The target is a cupin from Bacillota.

Target sequence: MVRKTNVVAQQNVRGGEGTVEFHHILKEEELYGHGKLYAKVVLKPHSSIGMHQHVGNTEPYFVLKGTGVFVDNDGSRTEVHSGDVCVIEPGQSHSMENNTDEDFEMMALIYNEAAK

Starting binder sequence: QEREEELRRLRRERRAVRRINRQLNNLFRYFARQLAETGSPRARRMVATLLRLLAFFSQIDDELEDRIREVERQ

Predicted structure:
Amino acid sequence: MVRKTNVVAQQNVRGGEGTVEFHHILKEEELYGHGKLYAKVVLKPHSSIGMHQHVGNTEPYFVLKGTGVFVDNDGSRTEVHSGDVCVIEPGQSHSMENNTDEDFEMMALIYNEAAK
Amino acid sequence: QEREEELRRLRRERRAVRRINRQLNNLFRYFARQLAETGSPRARRMVATLLRLLAFFSQIDDELEDRIREVERQ
């Protein structure tokens, strides 16, 4: 089957600023209990996903377009661009900021540790 | 009904938690910047404490989201 993504816009994601759009690649049930999210994530201008912890899972980011600031588990900040991969370990926290006047786009996947 | 009342309560609680998270994120951004600019031991301790608080409230937000989705499916 072939379909378009389902787009959901949210405000203040994880206590961040502004608007984040989730272009869902999969519905949660289509991850079959192995994860929570597979989506293209668009941070609108001056928008962010607030600092948050992943427990029992992790969420790599793969940057598609724009300039972001990735905030790692220790609070360190790194400017990121198309092609960059942002990774944390399960149990760690992270955030992403778009401090520019253009859209910032990345892929996000939340997948579980091997847990039962 | 009871389901609708529970959803309203859960959503109200989630809004309160998200408001707390916004304030904690604002403080975190401020002290993280101070730490990067100065290397201050005080800023380092503040960043470490704020990370623990953000971790705690982010888990409460996740739990509330999961419960809301469960109730919505009923």

All structures and binding effects described here are computed predictions, and none has been measured.

## Candidate 1

With D62I and D66L, interaction with the target is predicted to be strongly disfavoured. In the parent, the best design so far, Asp62 and Asp66 on the binder's second helix form salt bridges with target Arg14 and Lys36, respectively. The candidate cannot be placed reliably on the target, perhaps because hydrocarbon side chains offer those positive charges nothing to pair with. The starting design remains the parent.

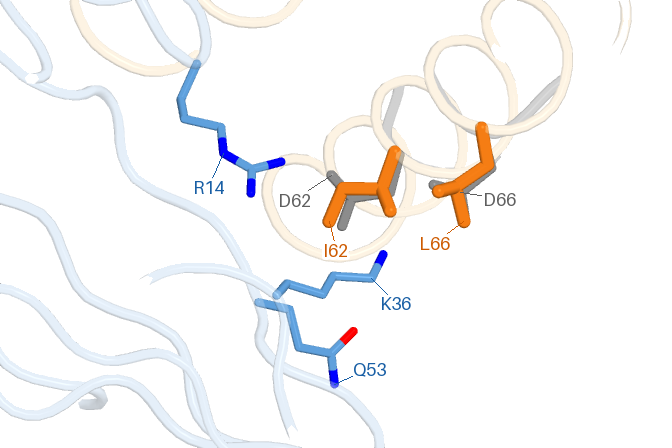
D62I and D66L overlaid on the parent's pose, with old side chains in gray, new ones in orange, and target Arg14, Lys36 and Gln53 in blue. These views use one predicted model apiece and draw its polar contacts as dashes; the text counts only contacts that most of the models share.

## Candidate 2

F28I with L54Y is a large predicted regression from the parent. Binder Phe28, on the first helix, rests against target Met51, Val71 and Gly75, while binder Leu54 meets the same methionine from the second helix. No dependable binding mode emerges after the edits. A shorter, branched isoleucine or a bulky tyrosine may fit this patch poorly, but their effects cannot be separated. Both are dropped.

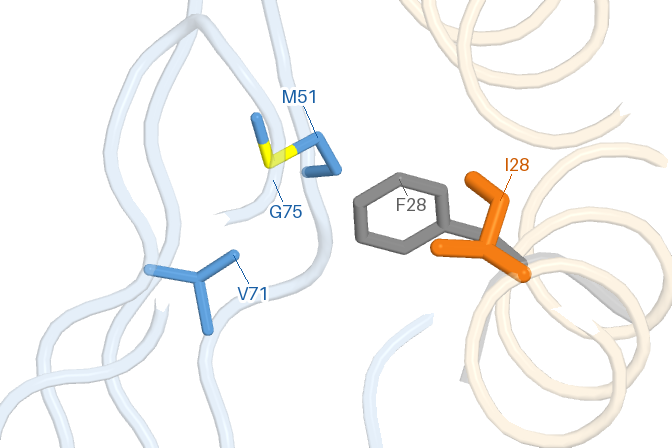
F28I overlaid on the parent's pose beside target Met51, Val71 and Gly75.

## Candidate 3

With N25Y and R69D, the binder's modelled grip loosens sharply. The parent's Asn25 hydrogen-bonds to the target backbone at Arg14 and Met51 and lies against Gly50, and its Arg69 pairs with target Glu28. The candidate's position is uncertain. Tyrosine is probably too large to sit so close to the backbone, and aspartate would face a like charge. The parent stays.

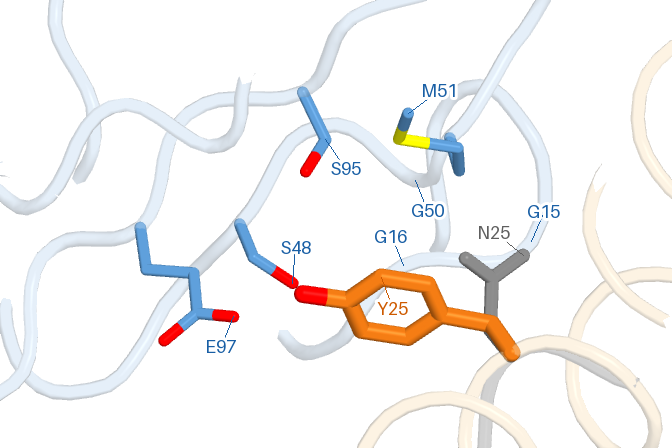
N25Y superimposed on the parent's pose, near target Gly15, Gly16, Gly50 and Met51.

## Candidate 4

N25M and D62F are expected to weaken binding greatly. Methionine lacks the amide with which binder Asn25 holds the target backbone, and phenylalanine cannot reproduce the salt bridge from binder Asp62 to target Arg14. Either loss could explain why no convincing complex is predicted. Neither edit is kept.

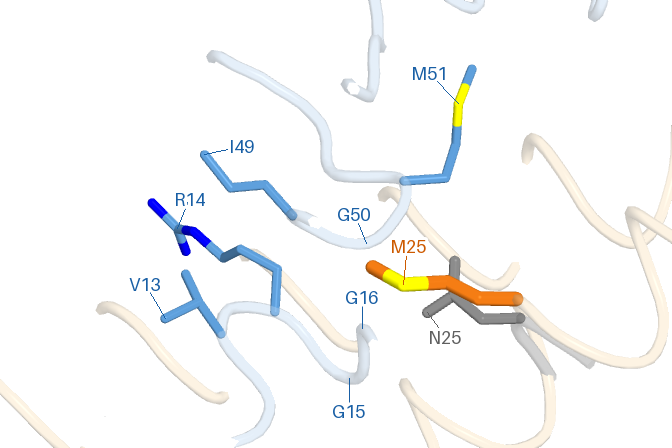
N25M overlaid on the parent's pose among target Arg14, Gly15, Gly50 and Met51.

## Candidate 5

Under N26Q and L54I, the predicted interaction is essentially unaffected. Binder Asn26 only grazes target Glu17, whereas the longer Gln26 hydrogen-bonds to it. Binder Ile54 keeps leucine's contact with target Met51. Meanwhile, binder Asn25 gains packing against that methionine but loses its bond to the backbone of target Arg14, so gains and losses may cancel. The parent is retained.

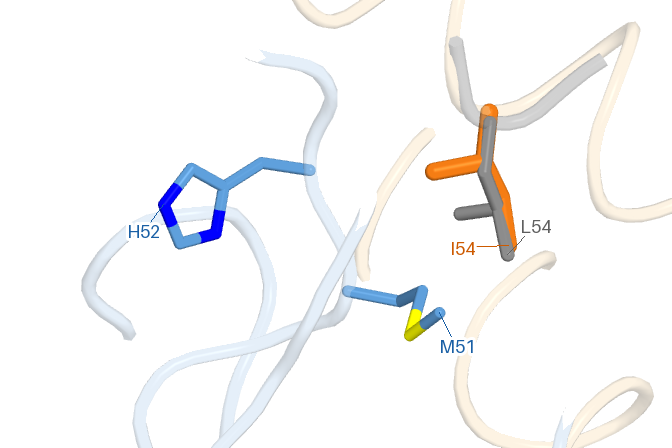
L54I beside target Met51 and His52.

## Candidate 6

N21M with R33E is a large predicted improvement on the parent. On the binder's first helix, Asn21 hardly reaches target Arg14 and Gly15, but Met21 lies against the arginine, and binder Ser58 gains a backbone hydrogen bond to it. A flexible, nonpolar methionine plausibly suits the hydrocarbon part of an arginine side chain.

Binder position 33 has no lasting target contact before or after, although reversing its charge could act at a distance. Neither edit can take the credit alone, and both enter the new parent.

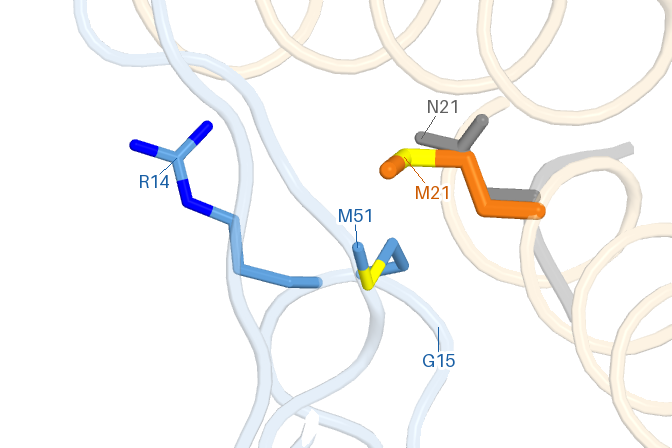
N21M with target Arg14, Gly15 and Met51.

## Candidate 7

The computed grip of the R18L, D62H candidate is far looser than the parent's. Binder Arg18 hydrogen-bonds to target Gln10 and the backbone of Gln11, which a leucine side chain cannot do. Histidine, bulkier than aspartate and mostly neutral, seems a poor partner for target Arg14. With no trustworthy placement to inspect, the cause remains open. Both edits are discarded.

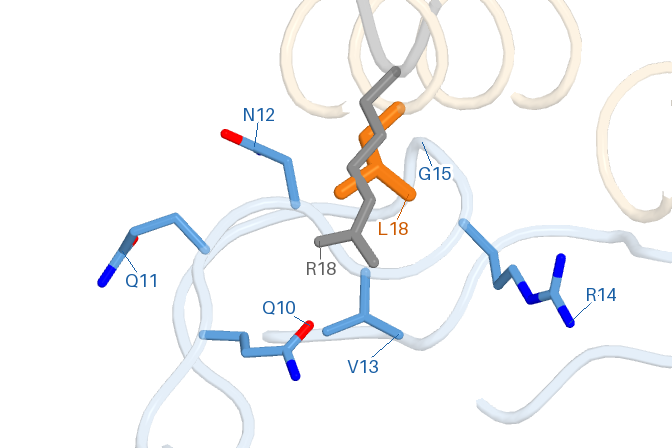
R18L laid over the parent's pose along target Gln10 to Gly15.

## Candidate 8

R18Y and D62R are expected to weaken binding severely. The same parent contacts are at stake, and again the binder finds no clear position. Arginine at binder position 62 would put a positive charge beside target Arg14, probably turning attraction into repulsion, though the tyrosine ring may also fit badly. The parent stands.

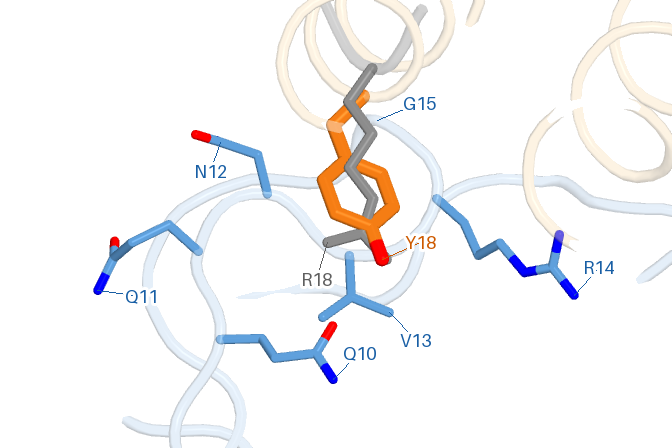
R18Y superimposed on the parent's pose, with target Gln10 to Gly15.

## Candidate 9

With E5R and R18Q, interaction with the target is predicted to stay about the same. Binder position 5 makes no persistent contact with either charge. Binder Gln18 gives up arginine's hydrogen bonds and merely brushes target Asn12, Arg14 and Gly15. Those bonds therefore appear dispensable, which casts suspicion on position 62 in the previous two candidates. Neither edit is carried forward.

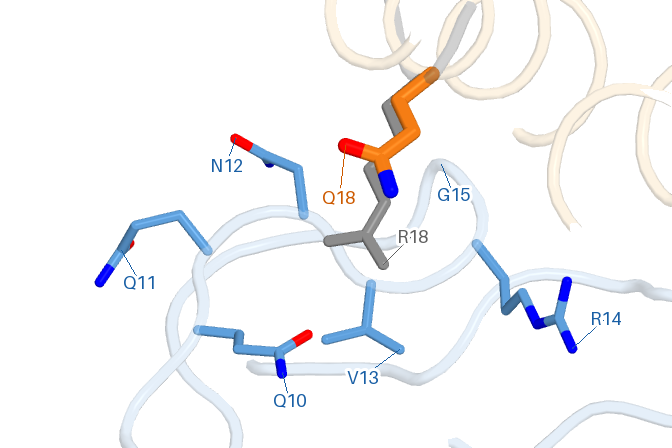
R18Q alongside target Gln10 to Gly15.

## Candidate 10

N26R with Y30R is a computed improvement on the parent. Where binder Asn26 scarcely meets target Glu17, Arg26 has the reach and charge to form a salt bridge. Binder position 30 has no stable contact in either form.

Along the same helix, Glu33 now pairs with target Arg77 and binder Arg29 settles against target Glu97. On the other helix, Arg69 comes near the like charge of target Lys36. The new attractions probably outweigh this repulsion, and both edits join the parent.

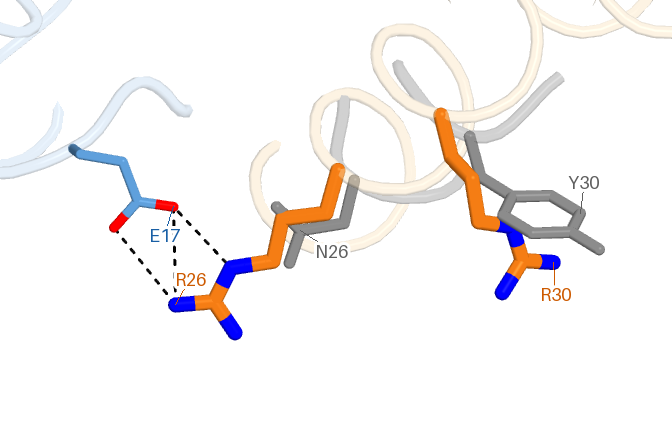
N26R and Y30R with target Glu17.

## Candidate 11

With N25R and D62E, the predicted grip slackens greatly. The parent's Asn25 bonds to the target backbone at Arg14, Gly15 and Met51, an arrangement that a long arginine is unlikely to reproduce. Glutamate keeps the charge of binder Asp62, although its extra length could disturb the pairing with target Arg14. The modelled complex is too uncertain to tell these apart, and both edits are dropped.

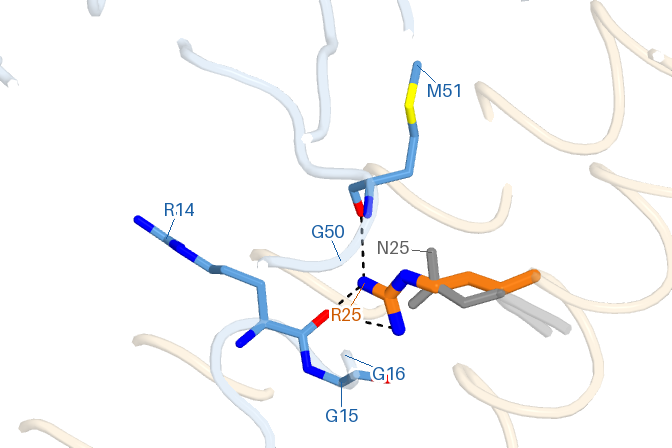
N25R among target Arg14, Gly15, Gly16, Gly50 and Met51.

## Candidate 12

D61E and E65A are expected to leave binding much as it is. On the binder's second helix, Glu61 preserves aspartate's salt bridge to target Arg14, so either acid seems to serve. Binder Ala65 loses only a glancing contact with target Gln10. New packing of binder Arg22 on target Asn12, and of binder Leu51 on target Asp74, brings no evident benefit. The parent is unchanged.

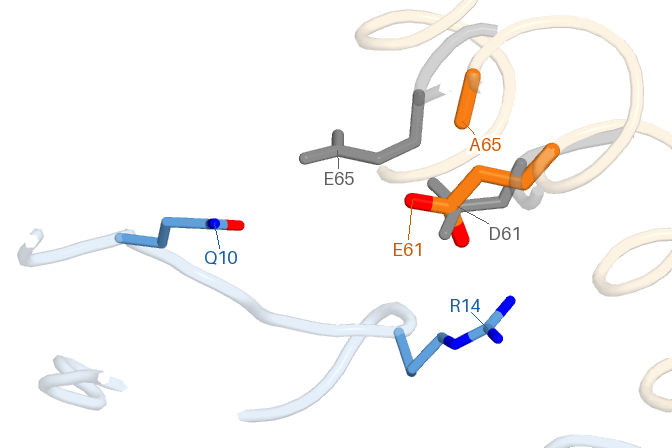
D61E and E65A near target Gln10 and Arg14.

## Candidate 13

Under R18N and A32S, interaction with the target is predicted to be favoured. Binder Asn18 exchanges arginine's bonds to target Gln10 and Gln11 for a hydrogen bond to the backbone of target Asn12. Binder Ala32 only skims target Gly75, while Ser32 hydrogen-bonds to target Arg77.

Binder Arg22 loses its salt bridge to target Glu17 and leans on target Asn12, binder Leu51 reaches target Asp74, and binder Arg69 no longer lies close to target Lys36. Short polar side chains may suit both edited sites, but their shares of the gain are unknown. This candidate becomes the parent.

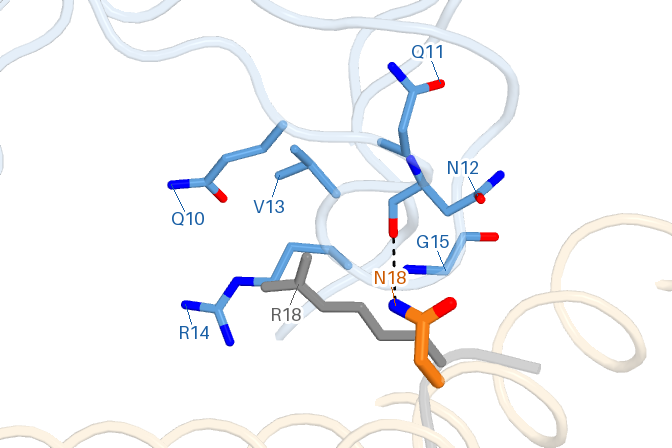
R18N beside target Gln10 to Gly15, including Asn12.

## Candidate 14

Q34E with Q59R shows no clear predicted change from the parent. Binder position 34 does not steadily engage the target before or after. Binder Arg59 still rests on target Val55 but loses glutamine's hydrogen bond to the backbone of target Gln53, suggesting that this bond is not essential. The edits are set aside.

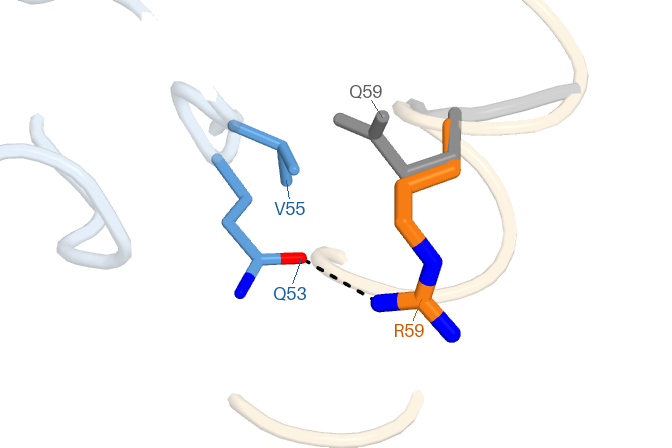
Q59R next to target Gln53 and Val55.

## Candidate 15

The modelled grip of the F28L, D62S candidate neither tightens nor loosens appreciably. Binder Leu28 keeps contact with target Met51 while giving up Val71 and Gly75. Binder Ser62 hydrogen-bonds to target Arg14, and binder Glu65 gains a salt bridge to it, possibly standing in for the lost aspartate. The binder's own Arg14 also approaches that like-charged target residue, and binder Arg29 loses its packing against target Glu97. The parent stays.

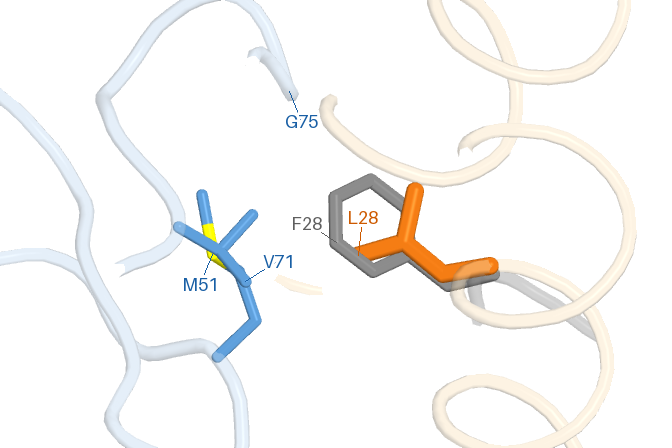
F28L with target Met51, Val71 and Gly75.

## Candidate 16

N25A and S58W are expected to weaken binding by a wide margin. Alanine removes the amide that links binder Asn25 to the target backbone. The parent's Ser58 sits against target His52 and makes backbone hydrogen bonds involving target Arg14 and Gln53, in a space probably too tight for tryptophan. No reliable complex results, and neither edit is kept.

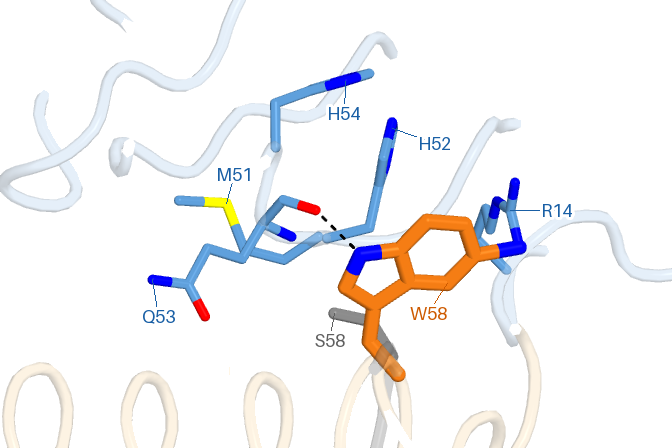
S58W overlaid on the parent's pose near target Arg14 and Met51 to His54.

## Candidate 17

With R22N and S58D, interaction with the target is predicted to be disfavoured. Binder Arg22 lies against target Asn12 and Gly15; its replacement keeps the Gly15 contact and hydrogen-bonds to target Glu17 and the backbone of Gly15 and Gly16. Binder Asp58 retains contact with target His52 and Gln53 and trades the backbone bond to target Arg14 for a salt bridge.

These local contacts do not explain the decline. The cost may lie nearby, as binder Leu51 leaves target Asp74 and binder Gln59 leaves target Gln53 and Val55. Both edits are dropped.

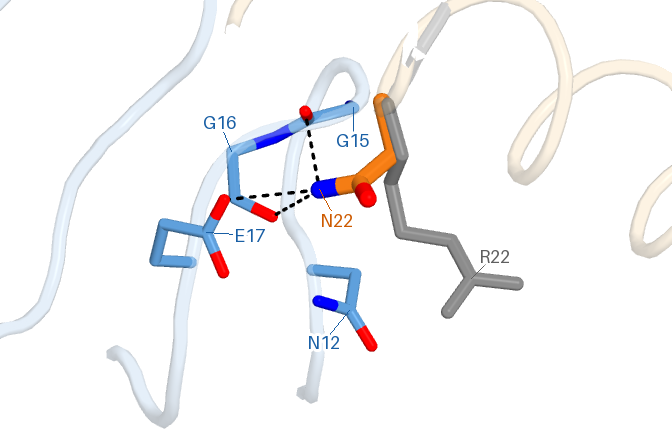
R22N among target Asn12, Gly15, Gly16 and Glu17.

## The resulting design

Candidate 13 is the best overall, carrying R18N, N21M, N26R, Y30R, A32S and R33E. Its interface is modelled with confidence, and it is predicted to bind far better than the starting design.

Final binder sequence: QEREEELRRLRRERRAVNRIMRQLNRLFRRFSEQLAETGSPRARRMVATLLRLLAFFSQIDDELEDRIREVERQ

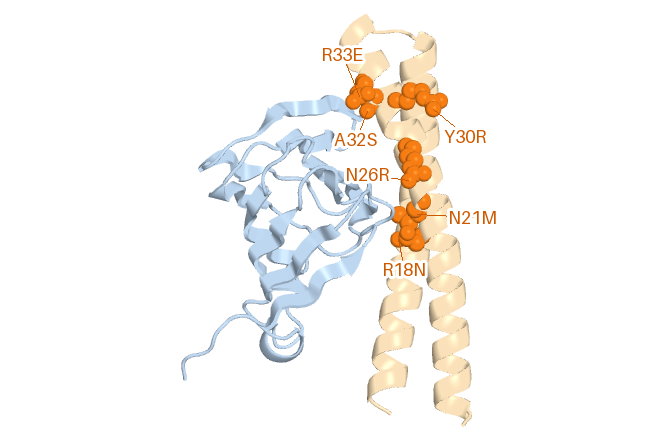
The whole final complex, with the target in pale blue, the binder in pale orange and side chains that differ from the start as orange spheres.

## What this target wants

The predictions favour a binder that surrounds target Arg14, with nonpolar packing from binder Met21 and acids at positions 61 and 62. Position 61 accepts either acid. Serine is tolerated at 62 in a model where binder Glu65 supplies a salt bridge, whereas every larger replacement there belongs to a much poorer candidate.

Close to the target backbone, they favour the binder's compact, polar Asn25 and Ser58. Every candidate that replaces either fares worse. Around target Met51 they favour hydrophobic side chains at binder positions 28, 51 and 54. Leucine at 28 and isoleucine at 54 are each tolerated, but F28I with L54Y is a combination to avoid.

Elsewhere, the preferred models match polar partners. Binder Asn18 meets the backbone of target Asn12, binder Arg26 and Arg29 pair with target Glu17 and Glu97, and binder Ser32 and Glu33 engage target Arg77. Binder Asp66 and Arg69 complement target Lys36 and Glu28, and those charges seem worth keeping.

Because every candidate combines two edits, these single-position preferences are inferences. Overall, the predictions favour adding contacts along the first helix while preserving the existing fit around target Arg14 and Met51.